Shaping an antibody against CyaY

Our target is the iron-sulfur cluster assembly protein CyaY from Betaproteobacteria: MNESEFLAVAVAVLDAIEVQVDRWYDEQDIDIEGERNGNVLTLSFEDRSQVVINTQAPMQEIWVASRSGGFHYRLQEDGSWFDSRNNKELADALSEIISEQANTGLRVSLS

Our starting antibody Fv is: VH: EVQLQQSGAELVRAGSSVKMSCKASGYTSSDNDNNWVKQRPGQGLEWIGYINLDNGSAKYNEKFKGKTTLTVDKSSSTAYMQLRSLTSEDSAVYFCARELVSPEIYGFEYWGQGTTLTVSS VL: DISMTQGTSSLSARLGDRVTISCRASQDIYKGVNWYQQKPDGTVSLLIYYASKLHSGVPSRFSGSGSGTDYSLTISTLEQEDIATYFCQQSLNSVDTFGGGTKLEIK

Modelled complex:
Amino acid sequence: MNESEFLAVAVAVLDAIEVQVDRWYDEQDIDIEGERNGNVLTLSFEDRSQVVINTQAPMQEIWVASRSGGFHYRLQEDGSWFDSRNNKELADALSEIISEQANTGLRVSLS
Amino acid sequence: EVQLQQSGAELVRAGSSVKMSCKASGYTSSDNDNNWVKQRPGQGLEWIGYINLDNGSAKYNEKFKGKTTLTVDKSSSTAYMQLRSLTSEDSAVYFCARELVSPEIYGFEYWGQGTTLTVSS
Amino acid sequence: DISMTQGTSSLSARLGDRVTISCRASQDIYKGVNWYQQKPDGTVSLLIYYASKLHSGVPSRFSGSGSGTDYSLTISTLEQEDIATYFCQQSLNSVDTFGGGTKLEIK
């Protein structure tokens, strides 16, 4: 996959997360602020913690930095994003990270 | 109201394949996922996977990846599950189940009646 | 991933008893738990979502509670129609995992 194709897919992931954060606010009154600067999406929580999600085109990965650590997700042939070190899919990992930092069950869908 | 109608009971030989269906009627959303659940006689519920009815994207429980294939026909709002290389361990009731589009309810609000599969040796 | 344990597989109680069914998660699930009822005829229905919210049409004698890893379903006054198997399910992520079930019988 060339860099242009990778960026199109990776940007769509960041867009989908932003849409879901907005829906949680609109429909569930969940106070998570998303701020987008190019290839970086920063989620800010009520307890002042953050989740930083960025694209890494040279690596063909999405990187997530959170209170619990930094994680790297590689695009798979089936369109999913997988962290082989922790055996974790990106949407599931984000669901757990965001739910912990928001102290409420929230599920991320990237399909 | 969403209703899920599943295909009828199947009696099949070990080693063969079977394909069962789950047809949704009533209100549906493009964000809904069709889930499949296995229940062996006298046993609990075991999640197999889901498929998105709009785009065909599927996710499987790792235990079932080599056993199952999920497909959709979007035009008829029908999900299909194919089970291959059948053994007696595959004899079970198979449910389809659906989440409604509600970010508050991450659970199976609607269930089909189940399809009983009996695998003979 | 996240496993759900129902420590009691079978439970007998008398009509009118208060019944509590427990469920434990292998990690904090932030109230991301659902409860299902499976009647003897095999019919499955959602009772409770998000640990404590009653699904539409569910009798008020059902309640859910818990936090962290420990959750429970309570029937305040057991009725004949409550004979069923009850399953918890984590809903924190897309890998939906059920507890083993608790079969409730009348003494």

The prefixes H: and L: mark the antibody's heavy and light chains, unprefixed residues belong to CyaY, and each chain is numbered sequentially. Every structure and binding change here is computed, with nothing measured at the bench.

The site has an acidic stretch, with E89 on a strand and D92, E96 and E100 on a helix. Next comes a loop, T104 to R107, and another helix contributes E27 and Q28. Each mutant is built on the best design so far, the template, and compared with it.

We begin with H:E104L + H:Y106W + L:N93L + L:D96Y, which is predicted to strengthen the association relative to the starting design. In CDR-H3, leucine settles against Q28, which glutamate only grazed, and tryptophan extends the contact with L106 and R107 to G105. In CDR-L3, L:L93 gives up hydrogen bonds to E96 and R107 but packs against D92 and E96, while L:Y96 replaces a salt bridge to R107 with a hydrogen bond. Broader packing may outweigh the lost polar contacts. This becomes the template.

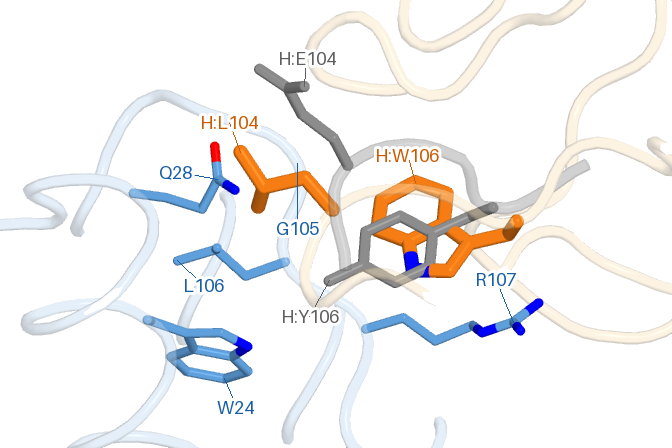
H:Y106W and H:E104L beside W24, Q28 and G105 to R107, with old side chains gray, new ones orange and the target blue. Only one of the repeated predictions is pictured each time, with dashes for its possible hydrogen bonds; the text follows the consensus of the predictions, so the two can differ.

Carrying H:L104E + H:W106Y + L:L93N, the binder is expected to attach far less firmly. Asparagine regains its hydrogen bond to E96, but tyrosine loses G105 and L106, and glutamate returns a negative charge near E27. Undoing these three suggests that they matter as a group, so we keep them as they were.

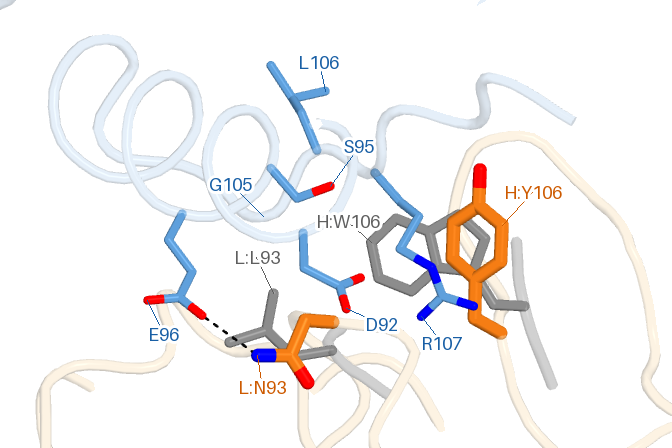
L:L93N and H:W106Y with D92, S95, E96 and G105 to R107.

Next to the template, H:S102A + L:Y30K + L:S91K binds far worse in the model, which cannot place it reliably. H:S102 had no steady contact, but L:Y30 in CDR-L1 lay across S99, E100, N103 and T104, and the backbone of L:S91 bonded to R107. Losing the ring or bringing lysine near arginine could each be costly.

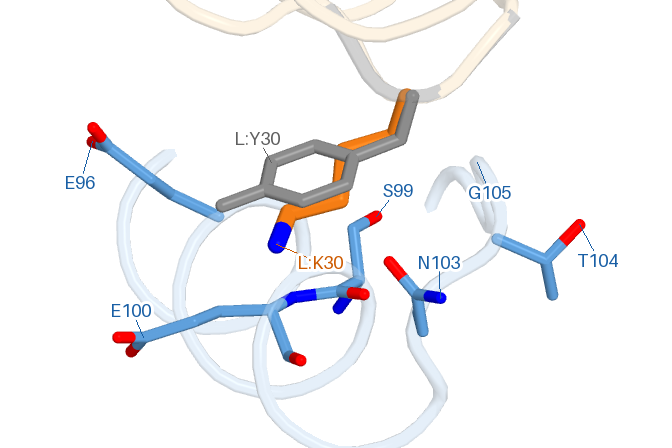
L:Y30K, overlaid on the earlier pose, with E96, S99, E100 and N103 to G105.

L:Y96E does not appreciably alter the predicted association. A salt bridge to R107 replaces the hydrogen bond, so either way of meeting the arginine seems acceptable. The template keeps tyrosine.

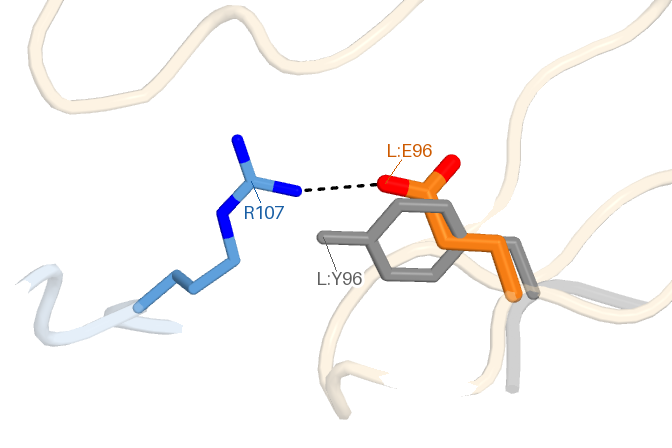
L:Y96E beside R107.

With L:S94H, the binder should attach about as firmly, by the calculation. Histidine preserves this CDR-L3 serine's hydrogen bonding to D92 and adds a backbone bond and some packing. The extra contact brings no clear gain, and serine stays.

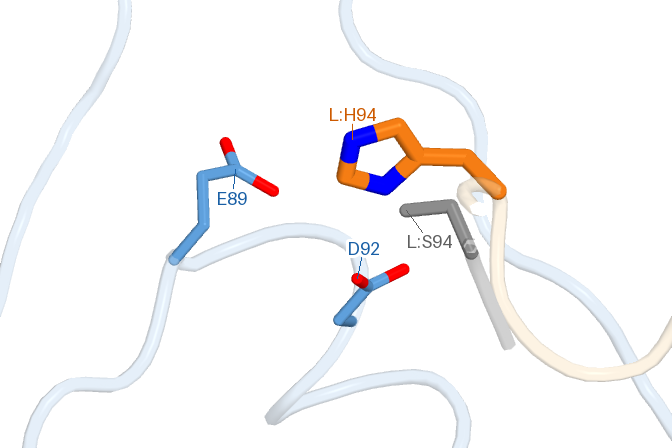
L:S94H beside E89 and D92.

L:Y30D + L:L93K + L:Y96I is predicted to bind far worse, and its position on the target is uncertain. It removes the ring near E100, the leucine against D92 and E96, and a hydrogen bond donor or acceptor beside R107. Aspartate might also be repelled by E100, but we cannot apportion the blame.

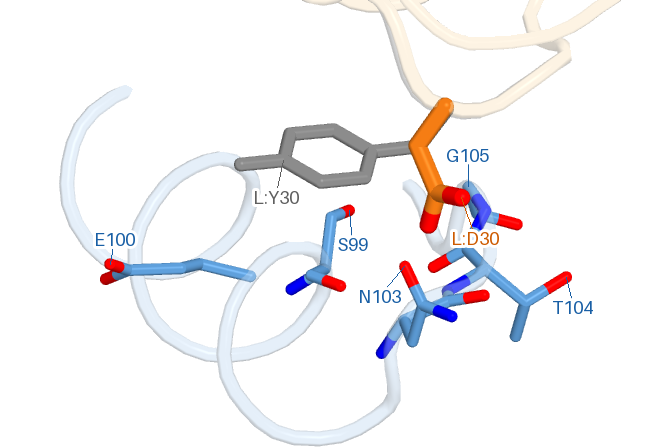
L:Y30D, overlaid on the earlier pose, with S99, E100 and N103 to G105.

Relative to the template, L:G32L + L:H55Q + L:V95P greatly strengthens the computed association. Glycine in CDR-L1 had no steady contact, whereas leucine rests on G105, a residue with no side chain to keep it away. The other two positions stay clear of the target, though proline may stiffen CDR-L3. Nearby, L:L92 shifts from G105 to S95, H:W106 leaves G105, and L:Y96 now packs on R107 instead of hydrogen bonding. The leucine is a tempting explanation, but it is never tested alone. All three enter the template.

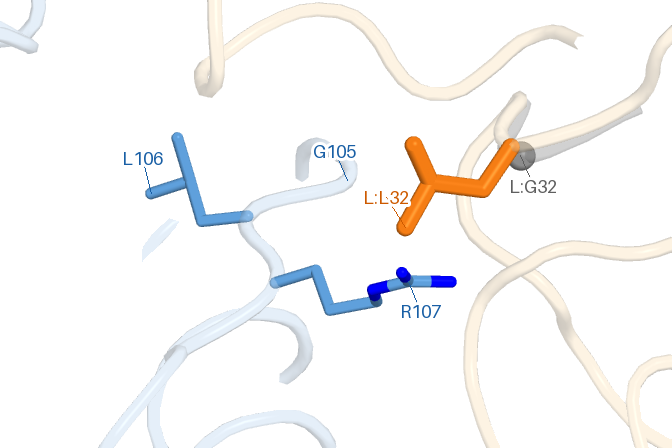
L:G32L beside G105, L106 and R107.

Carrying H:Y50F + L:L93Q + L:S94T, the binder is expected to hold far less firmly, with no dependable pose. H:Y50 only brushed S111, while the light-chain pair sat directly on D92. Threonine keeps a hydroxyl, so its branching or the loss of leucine may be the trouble.

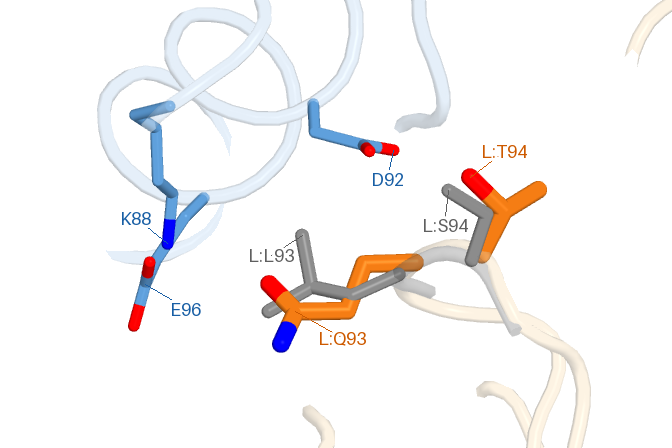
L:L93Q and L:S94T, overlaid on the earlier pose, with K88, D92 and E96.

The L:Y50W mutant binds about equally well in the model. This CDR-L2 tyrosine hydrogen bonded to T104 and the G105 backbone; tryptophan packs against Q28 instead. Meanwhile H:L104 gains a backbone bond to E27 and H:W106 reaches W24. The changes may offset each other, and we retain tyrosine.

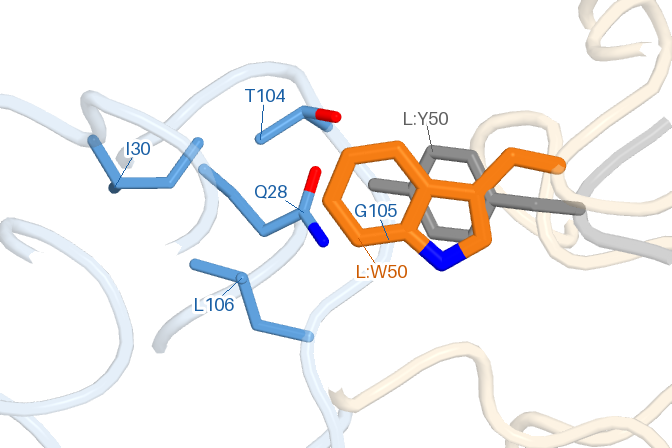
L:Y50W with Q28, I30 and T104 to L106.

H:K59V sharply weakens the predicted association. The CDR-H2 lysine formed salt bridges with E89 and D92, and short, uncharged valine makes no steady contact. A new hydrogen bond from H:Y50 to S111 does not compensate. This single swap argues strongly for a positive charge facing the acidic patch.

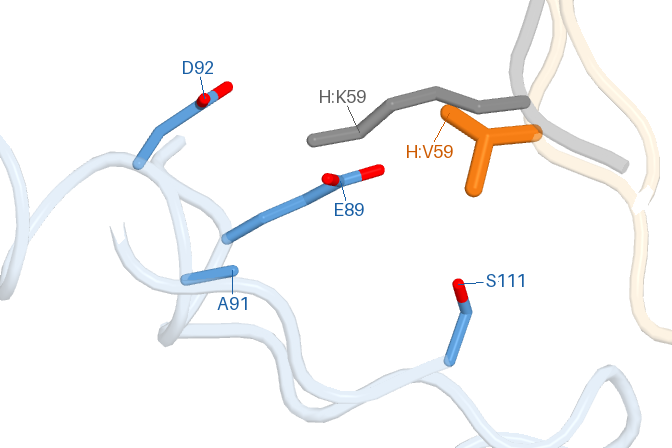
H:K59V with E89, A91, D92 and S111.

Carrying L:S94M, the binder is computed to attach far less firmly and finds no convincing placement. Serine hydrogen bonded to D92 through both backbone and side chain. Since the larger histidine was tolerated earlier, methionine's likely shortcoming is that it offers the carboxylate no side-chain donor.

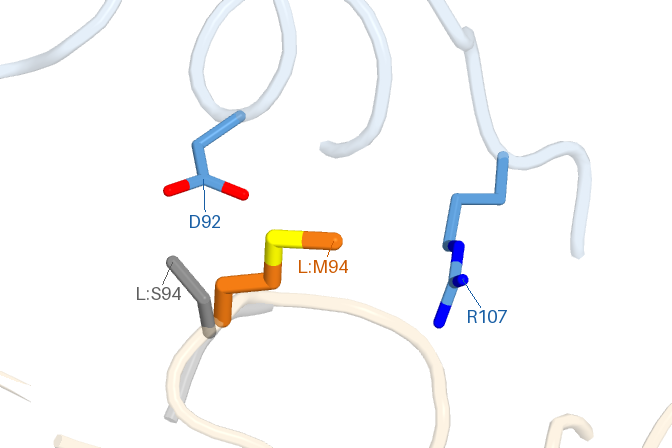
L:S94M, overlaid on the earlier pose, with D92 and R107.

Next to the template, H:S102D + L:L92I + L:L93K + L:Y96S is predicted to bind far worse, again without a reliable pose. H:S102 was not a steady contact, but the CDR-L3 swaps disturb packing on S95, D92, E96 and R107 all at once. Lysine might seem suited to those acids, yet it does not rescue this combination.

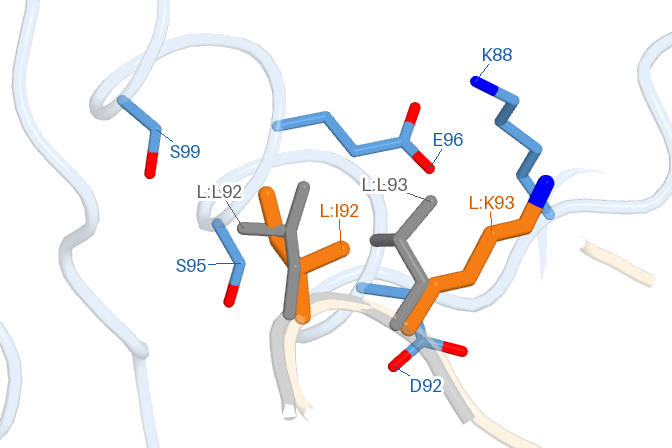
L:L92I and L:L93K with K88, D92, S95, E96 and S99.

H:L104M + H:W106Q + L:Y50Q + L:L92Q greatly weakens the modelled association. Methionine extends leucine's contact with W24 to R23 and E27. H:Q106 hydrogen bonds to the G105 and R107 backbone, and L:Q92 to S95 and S99, while L:Q50 lets go of the loop. Counting contacts would mislead us here. Perhaps flexible glutamines, which must shed water to bind, are poor substitutes for rings and leucine.

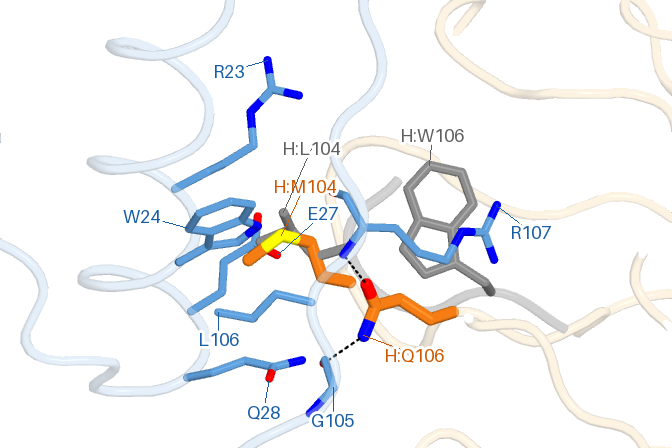
H:L104M and H:W106Q with R23, W24, E27, Q28 and G105 to R107.

With L:S91W, the expected attachment is far less firm. Tryptophan packs on R107, but the backbone hydrogen bond to that arginine disappears, and L:Y30 loses T104. Although L:Y96 regains its hydrogen bond, the large ring probably crowds the loop.

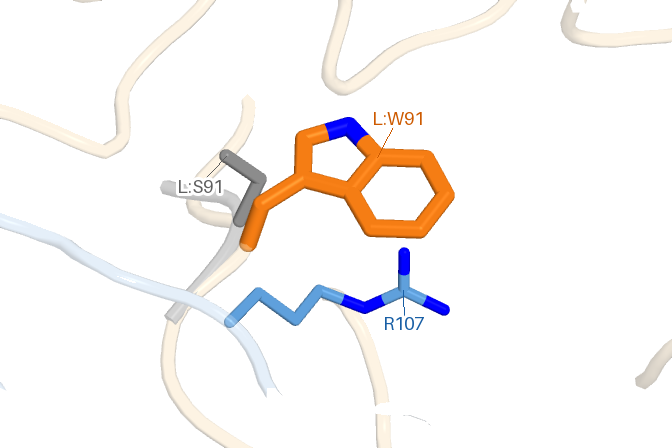
L:S91W beside R107.

H:S57P + L:L92H + L:Y96E binds far worse in the prediction, which leaves its pose unresolved. The old residues grazed S111, packed on S95 and packed on R107, respectively. Glutamate at L:96 was tolerated on an earlier template, so suspicion leans toward the CDR-H2 proline or the histidine.

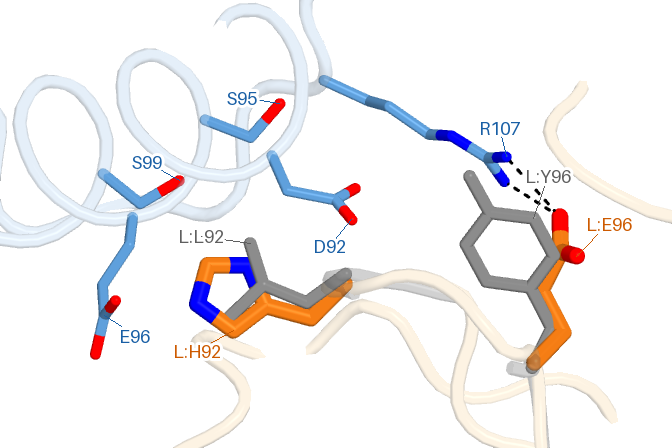
L:L92H and L:Y96E with D92, S95, E96, S99 and R107.

Relative to the template, L:Y30L + L:L93K + L:S94Y strongly weakens the computed association, and no trustworthy pose emerges. The swaps replace the ring over S99, E100 and T104, the leucine against D92 and E96, and the compact donor at D92. Any of these could account for it.

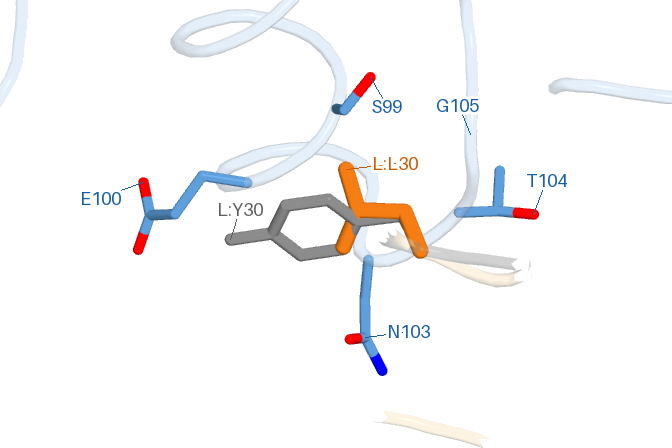
L:Y30L, overlaid on the earlier pose, with S99, E100 and N103 to G105.

Carrying H:E109A, the binder is predicted to attach more firmly. Neither side chain at this CDR-H3 position steadily touches CyaY, but H:L104 gains a backbone bond to E27 and H:W106 packs on W24. Those contacts also appeared with L:Y50W without a gain, so they are not a full explanation. Removing a negative charge near an acidic protein may help. We keep the alanine.

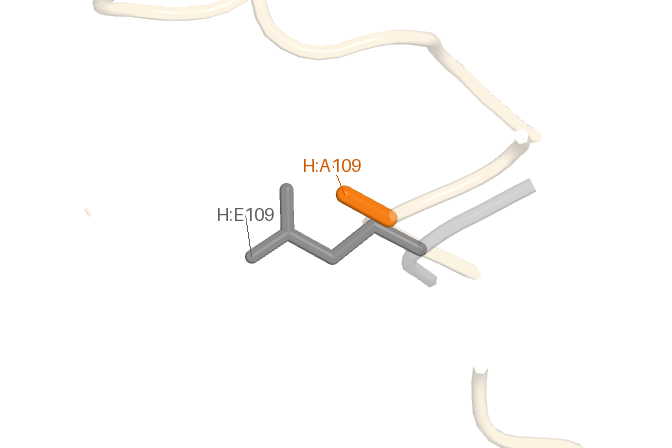
H:E109A, with no target residue near enough to be drawn.

That gives our best design, with a confidently modelled interface and predicted binding far better than at the start. It carries H:E104L + H:Y106W + H:E109A + L:G32L + L:H55Q + L:N93L + L:V95P + L:D96Y.

Its sequence is: VH: EVQLQQSGAELVRAGSSVKMSCKASGYTSSDNDNNWVKQRPGQGLEWIGYINLDNGSAKYNEKFKGKTTLTVDKSSSTAYMQLRSLTSEDSAVYFCARELVSPLIWGFAYWGQGTTLTVSS VL: DISMTQGTSSLSARLGDRVTISCRASQDIYKLVNWYQQKPDGTVSLLIYYASKLQSGVPSRFSGSGSGTDYSLTISTLEQEDIATYFCQQSLLSPYTFGGGTKLEIK

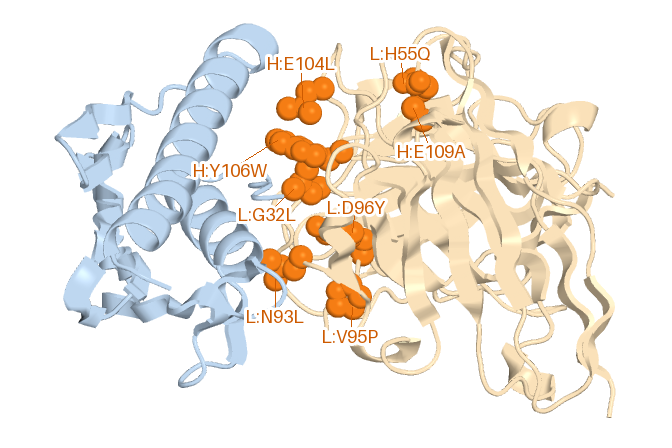
The final complex, with CyaY pale blue, the antibody pale orange and the changed side chains as orange spheres.

So what does CyaY want? At the acidic patch, the predictions favor lysine at H:59 for E89 and D92, and a donor such as serine or histidine at L:94. Around R107, they favor a small residue at L:91 and accept tyrosine or glutamate at L:96, with H:E99 supplying a salt bridge that is never varied. Tyrosine or tryptophan serves at L:50, and alanine is preferred to glutamate at H:109.

On evidence from combined swaps only, they also favor packing: tyrosine at L:30 over S99, E100 and T104, leucine at L:32 on G105 and L106, leucines at L:92 and L:93 along the acidic helix, leucine at H:104 near E27, and tryptophan at H:106 against W24, L106 and R107. The predictions advise against stripping the charge from H:59, putting methionine at L:94, crowding L:91, or trading several packing residues for polar ones at once.